# Designing a Minibinder for a PadR Family Regulator

The target is a PadR family transcriptional regulator from Cyanophyceae, or possibly one domain of it.

Target sequence: MPAYSTQQLTPARAGPLYKSKGDINGASSAFFYELPPQSELLILWAIRNGRHPGVYGLDIQRAIEESSGGNIKISVGTLYSMLKRLRGKGYITSIEGSAPAGGGNRQYYSLTDTGNAVVNFADDFIARLQDWQP

The starting design is a 68-residue minibinder, with two helices joined by a loop.

Starting sequence: SMSKSEQIKKLKKEIAKLEQKMDKAPALVYKLVDADEEDSPETKYLISKVNKLQKQIKETEKKLKKLQ

Predicted complex (target, then binder):
Amino acid sequence: MPAYSTQQLTPARAGPLYKSKGDINGASSAFFYELPPQSELLILWAIRNGRHPGVYGLDIQRAIEESSGGNIKISVGTLYSMLKRLRGKGYITSIEGSAPAGGGNRQYYSLTDTGNAVVNFADDFIARLQDWQP
Amino acid sequence: SMSKSEQIKKLKKEIAKLEQKMDKAPALVYKLVDADEEDSPETKYLISKVNKLQKQIKETEKKLKKLQ
């Protein structure tokens, strides 16, 4: 028996099961998605605005550091461990491409449909909380 | 003038050289981490190499930005 696990609260899939044809995503229901931790959201947000073929891994790191004015830095090791985790959750995909200066191949990352849905859920949740009136 | 233009050209060449030294190292880190080898000596070496080259590229880019 696992010592602890909030098993199956992770939206490992496209979210909760939906029964209506008009409501396939369930993005209108806050309880069906677990909000990703901040570190995952930062990476997903950095990837979301990428253009074809995707965002180069070290550019994800740069985007987070620059957007935070240097206050948030992710080590290279942590970056690639988190990319593996996000891929395992089905939120991102990657393809190999050429480096601009030539040389070795690069991995370029983009959001899957599930990754986009999770990010949109997080954005909507945060916006509603910021606008909440007592 | 000619001196500033030569400095810009030199800095761009330096960045290109550093990126060539970076080579496949980030892709190898990704593959090793994916294979559960993130704690291996090879992975740690490659991460250190990437970190050092990134620092050098950032320093050179700052110099270039000041000239442009």

The target's site combines a helical surface (Leu58, Gln61, Val76, Tyr80 and the basic Lys84 and Arg87) with Tyr56, a loop rich in glycine (Ala99 to Gly104) and the strand that follows it. All structures and binding effects described here, however plausible, are computed and have not been measured.

Each variant is made from the best design so far, called the template, and compared with it.

## 1. Ile47Leu + Gln54Arg

According to the prediction, Ile47Leu + Gln54Arg binds worse than the template. In the binder's second helix, Ile47 rests against target Val76, and Gln54 hydrogen-bonds to target Gln61. The variant cannot be placed reliably on the target, so its contacts are unknown, and neither change can be blamed alone.

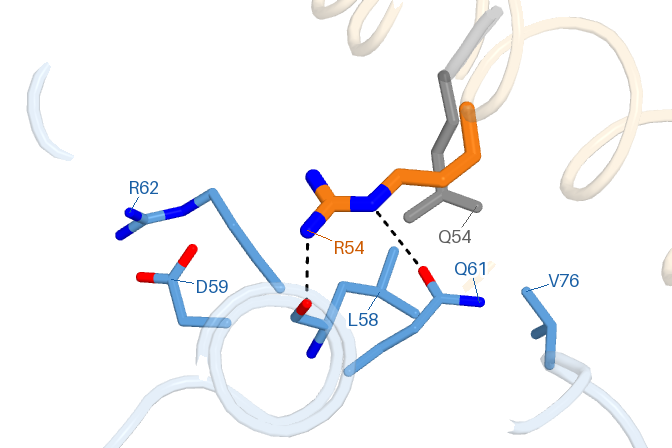
Gln54Arg, with the old side chain in gray, the new one in orange, and target residues including Leu58, Gln61 and Arg62 in blue. The close-ups each come from a single predicted structure, whose polar contacts are dashed; some don't hold up in repeat predictions, and the text doesn't count them.

## 2. Val29Trp

Val29Trp is predicted to bind far more loosely than the template. Val29, in the first helix, lies against target Tyr80. No dependable arrangement emerges with tryptophan, whose double ring may be too large for this space.

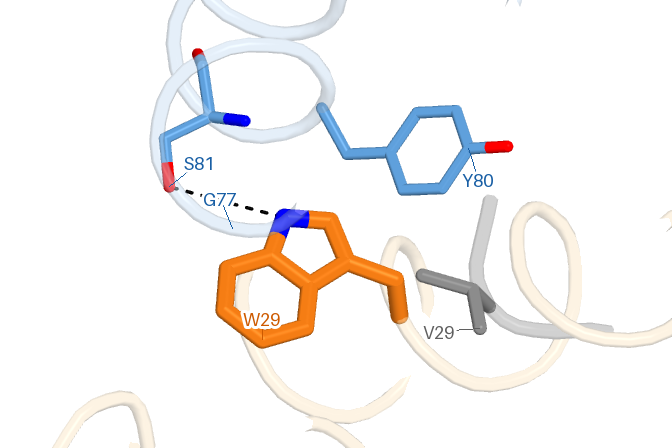
Val29Trp beside target Gly77, Tyr80 and Ser81.

## 3. Lys58Arg

The computed affinity of Lys58Arg comes out about even with the template's. Both side chains form a salt bridge with target Glu65. Arginine adds packing against Glu65 and Arg62, but repulsion from the positive Arg62 may cancel the benefit.

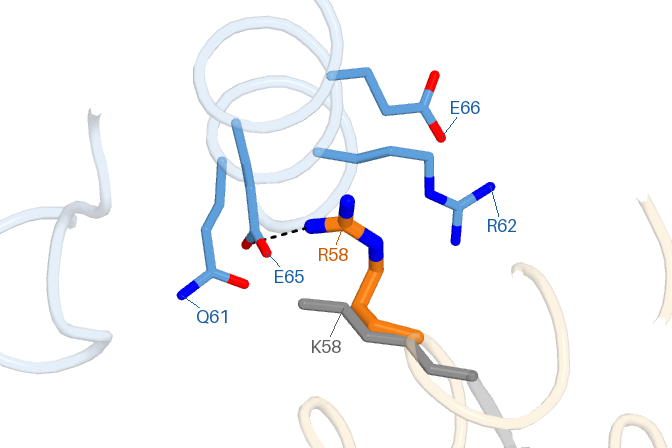
Lys58Arg with target Gln61, Arg62, Glu65 and Glu66.

## 4. Pro26Ile

Pro26Ile is a large gain for predicted binding. Proline, in the first helix, contacts target Leu58, whereas isoleucine reaches Tyr56 and Tyr80 as well. Binder Asp23 also gains a hydrogen bond to Tyr56, though some packing is lost elsewhere.

A compact, branched hydrophobic side chain probably fits well among these nonpolar groups, and replacing proline may also steady the helix. This variant becomes the template.

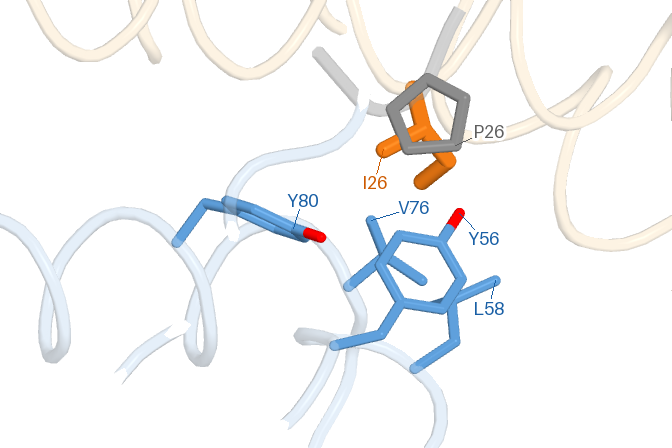
Pro26Ile among target Tyr56, Leu58, Val76 and Tyr80.

## 5. Glu38Asp

The modelled effect of Glu38Asp on binding is neutral. Glutamate, in the binder's loop, only grazes target Ser81, while the shorter aspartate hydrogen-bonds to it. Such a bond may be worth little more than the bonds to water it replaces.

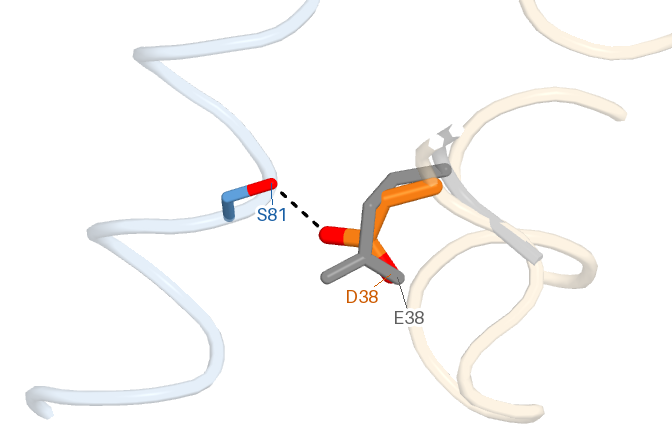
Glu38Asp next to target Ser81.

## 6. Tyr30Trp

For Tyr30Trp, the predicted binding verdict is neutral. Tyrosine, in the first helix, lies against target Tyr80 and Gln107 and hydrogen-bonds to Arg87. Tryptophan gives up that bond but extends its packing to Leu83, Lys84, Arg87 and Tyr109. Elsewhere, binder Lys58 loses its salt bridge, and the gains and losses appear to balance.

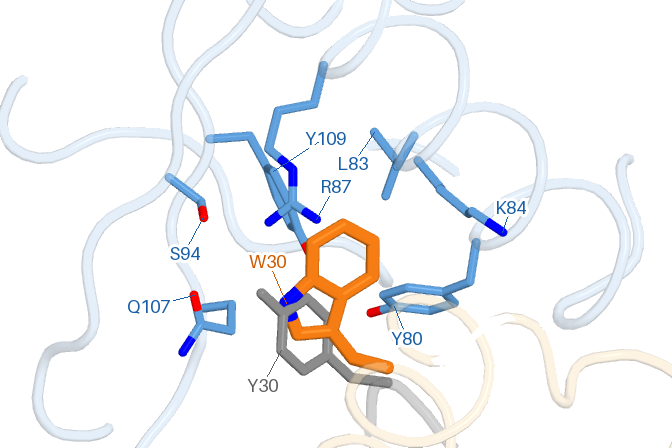
Tyr30Trp with target residues including Tyr80, Lys84, Arg87 and Gln107.

## 7. Tyr30Ile + Glu37Lys

The prediction has Tyr30Ile + Glu37Lys binding better than the template. Isoleucine keeps the contacts with target Tyr80 and Gln107 without the hydrogen bond to Arg87. Position 37, in the binder's loop, has no lasting contact before or after. Packing shifts elsewhere: binder Val50 takes over from Ile47 at target Val76, and binder Gln54 meets target Leu58.

The smaller residue may let the helices settle differently, or the charge reversal may act indirectly; their effects cannot be separated. Both changes enter the template.

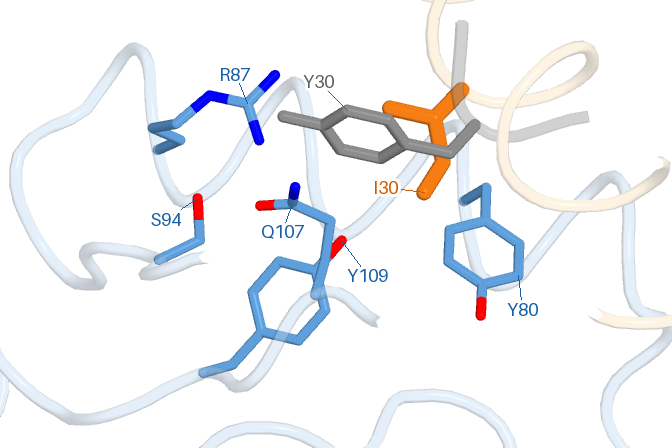
Tyr30Ile with target residues including Tyr80, Arg87 and Gln107.

## 8. Ile26Val

Ile26Val is expected to bind on par with the template. Valine is one carbon smaller but still contacts target Leu58 and Tyr80. Both side chains branch right next to the backbone, suggesting that this shape matters more than the extra carbon. Ile26 stays.

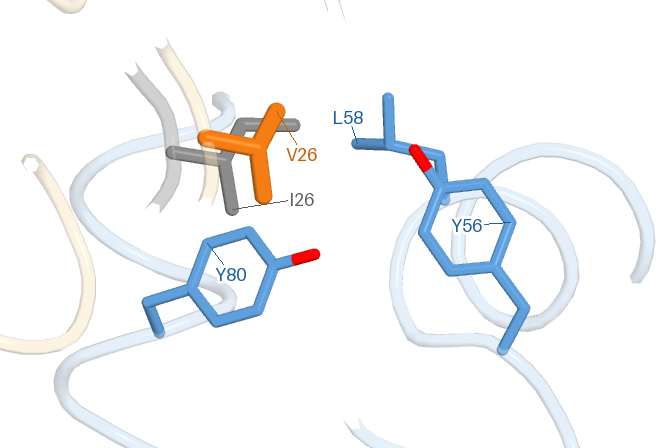
Ile26Val beside target Tyr56, Leu58 and Tyr80.

## 9. Val29Ile

Set against the template, the predicted affinity of Val29Ile comes out even. Val29 by now has no consistent target contact, and isoleucine only brushes Val76 and Tyr80, probably burying too little surface to matter.

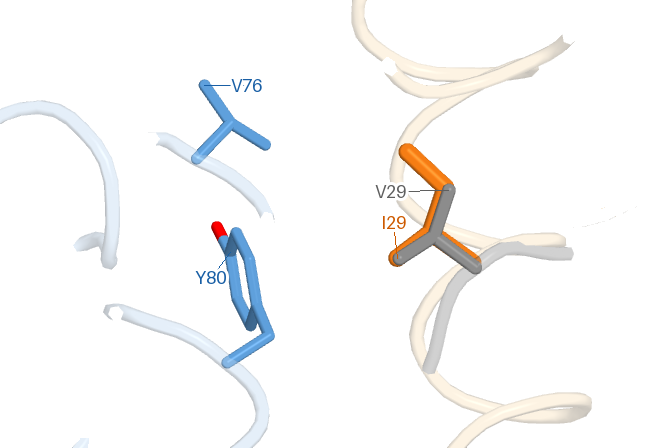
Val29Ile near target Val76 and Tyr80.

## 10. Ile47Leu

Ile47Leu is a non-event for modelled binding. Isoleucine now sits against target Gly77, and leucine touches both Gly77 and Val76, apparently an equivalent fit. This points toward Gln54Arg as the liability in variant 1, although the template has changed since then.

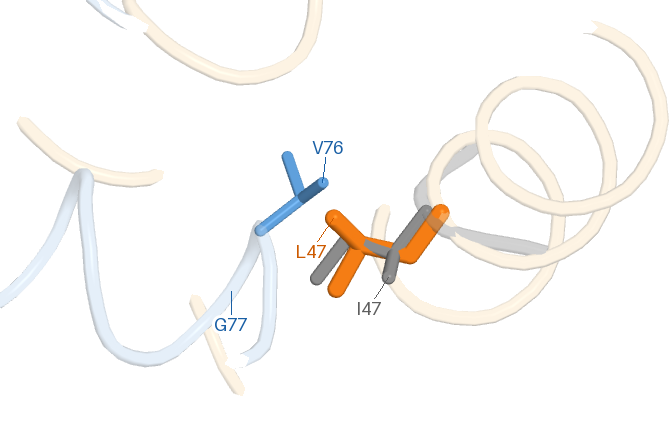
Ile47Leu with target Val76 and Gly77.

## 11. Ile47Met

The predicted effect of Ile47Met on binding is negative. Both residues touch target Gly77, so the contacts do not explain the loss. Possibly the flexible methionine costs more to hold in place than the branched isoleucine or leucine.

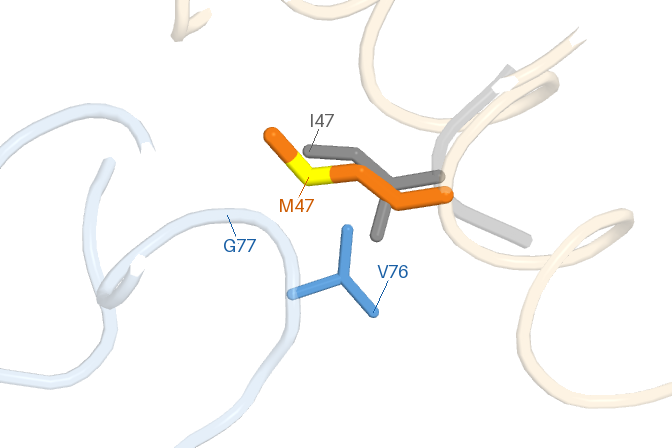
Ile47Met with target Val76 and Gly77.

## 12. Ala16Tyr

For Ala16Tyr, the computed binding verdict is neutral. Alanine, in the first helix, scarcely reaches target Ala101, while tyrosine rests against it. Covering a small loop residue at the edge of the site seems to add little.

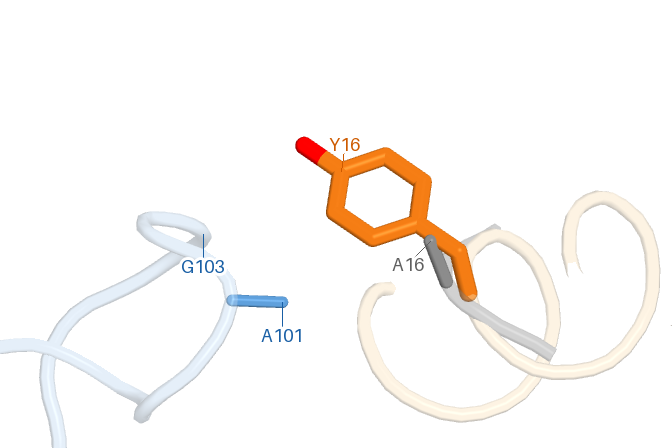
Ala16Tyr near target Ala101 and Gly103.

## 13. Asp23Asn

According to the prediction, Asp23Asn binds better than the template. Aspartate, in the first helix, hydrogen-bonds to target Tyr56 and forms a salt bridge with Arg106. Asparagine loses the charge pairing but keeps the Tyr56 bond and the packing against Arg106. It adds packing against Tyr56 and a hydrogen bond to the backbone of target Gly103. Nearby, binder Gln20 gains hydrogen bonds to the backbone of target Gly102 and Gly103.

Unlike a carboxylate, an amide can donate hydrogen bonds, which plausibly suits a loop offering mostly backbone. Asn23 is carried forward.

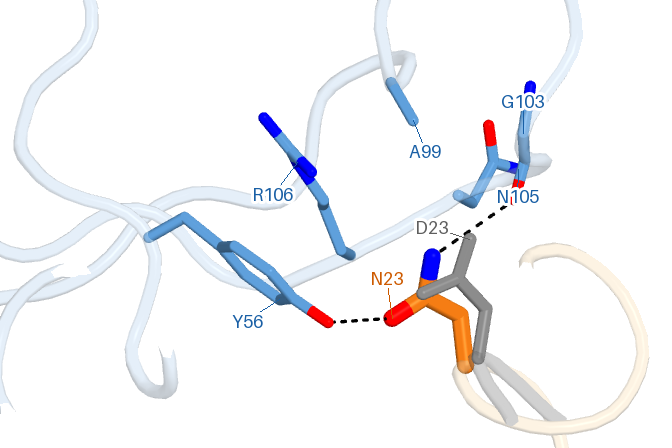
Asp23Asn with target residues including Tyr56, Gly103 and Arg106.

## 14. Ala16Pro

Ala16Pro is predicted to bind about as tightly as the template. Either residue only skims target Ala101 to Gly103. Proline can distort a helix, and binder Gln20 does lose its bond to target Gly102, but this peripheral position appears tolerant.

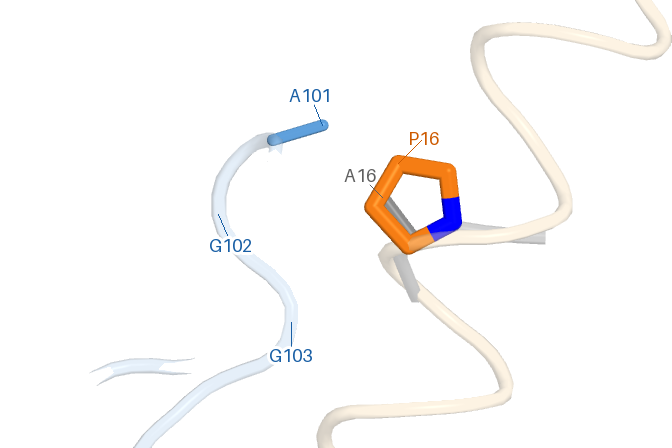
Ala16Pro beside target Ala101, Gly102 and Gly103.

## 15. Ile26Met

The computed affinity of Ile26Met comes out far behind the template's. Methionine keeps the contacts with target Leu58 and Tyr80 and even adds Val76. However, binder Asn23 loses its packing against target Tyr56, and the hydrogen bonds to the target's loop rearrange. The longer, unbranched chain may push neighboring contacts out of alignment. Since methionine is a good helix former, the earlier gain at position 26 probably reflects shape as well as any relief from removing proline.

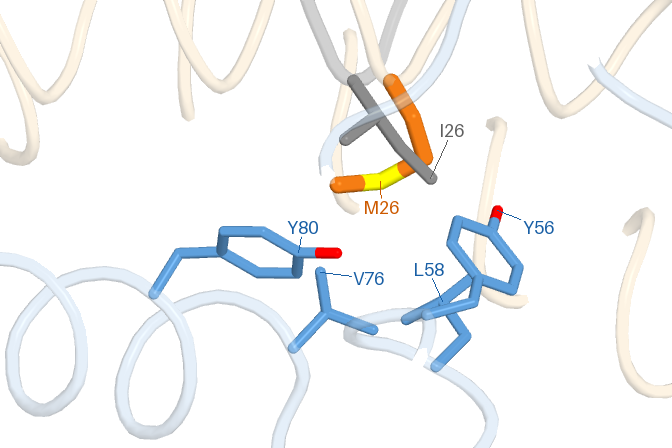
Ile26Met among target Tyr56, Leu58, Val76 and Tyr80.

## 16. Val33Trp + Gln54Tyr

Val33Trp + Gln54Tyr is a large loss for predicted binding. Val33, late in the first helix, touches target Lys84 and hydrogen-bonds to it through the binder backbone. Tryptophan spreads over Tyr80, Ser81 and Lys84 but loses that bond. Tyr54 retains glutamine's contacts with target Leu58 and Gln61 and adds Val76.

Meanwhile, binder Asp36 loses its salt bridge with Lys84, and binder Ile30 parts from target Gln107. The added bulk may wedge the surfaces apart, though either change could be responsible.

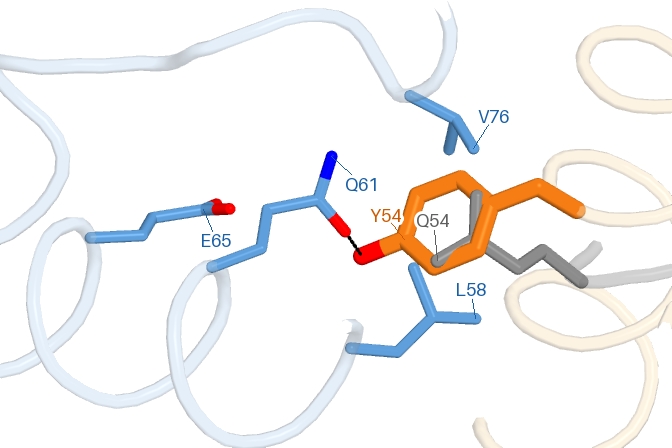
Gln54Tyr with target Leu58, Gln61, Glu65 and Val76.

## 17. Gln20Leu

The expected effect of Gln20Leu on binding is neutral. Leucine, in the first helix, keeps the packing against target Gly103, but the hydrogen bonds to Gly102 and Gly103 disappear. Those bonds therefore seem dispensable, or replaceable by nonpolar contact. Gln20 stays.

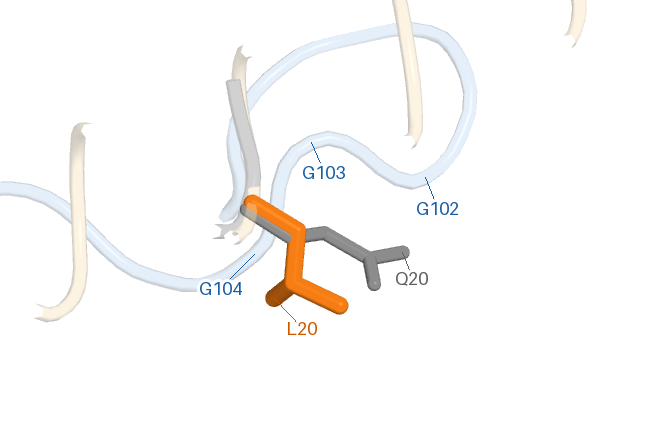
Gln20Leu beside target Gly102, Gly103 and Gly104.

## The resulting design

The best design is variant 13, which carries Asp23Asn + Pro26Ile + Tyr30Ile + Glu37Lys. It is predicted to bind far better than the starting design, and its interface is modelled with confidence.

Final sequence: SMSKSEQIKKLKKEIAKLEQKMNKAIALVIKLVDADKEDSPETKYLISKVNKLQKQIKETEKKLKKLQ

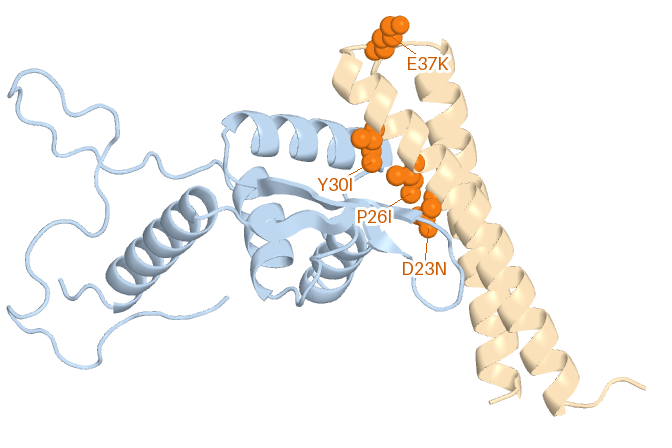
The whole final complex, with the target in pale blue, the binder in pale orange, and side chains that differ from the start as orange spheres.

## What this target wants from a binder

The predictions favor compact hydrophobic side chains over target Leu58, Val76 and Tyr80. Binder position 26 is the clearest case, with isoleucine or valine spanning Leu58 and Tyr80. Met22, Val50 and isoleucine or leucine at 47 extend this surface. So does Ile30, although its benefit is seen only together with Lys37.

Around this core, the predictions prefer asparagine to aspartate at binder position 23, facing target Tyr56 and the Gly103 backbone. The best design also keeps Gln54 bonded to target Gln61, the Val33 backbone bonded to target Lys84, and the acidic Asp34 and Asp36 paired with target Arg87 and Lys84.

The predictions disfavor methionine at binder positions 26 and 47, tryptophan at 29, and both paired changes that replace Gln54. The changes tried at 16, 20, 38 and 58 make little difference. Added contacts alone are a poor guide here: larger side chains often touch more of the target without improving predicted binding.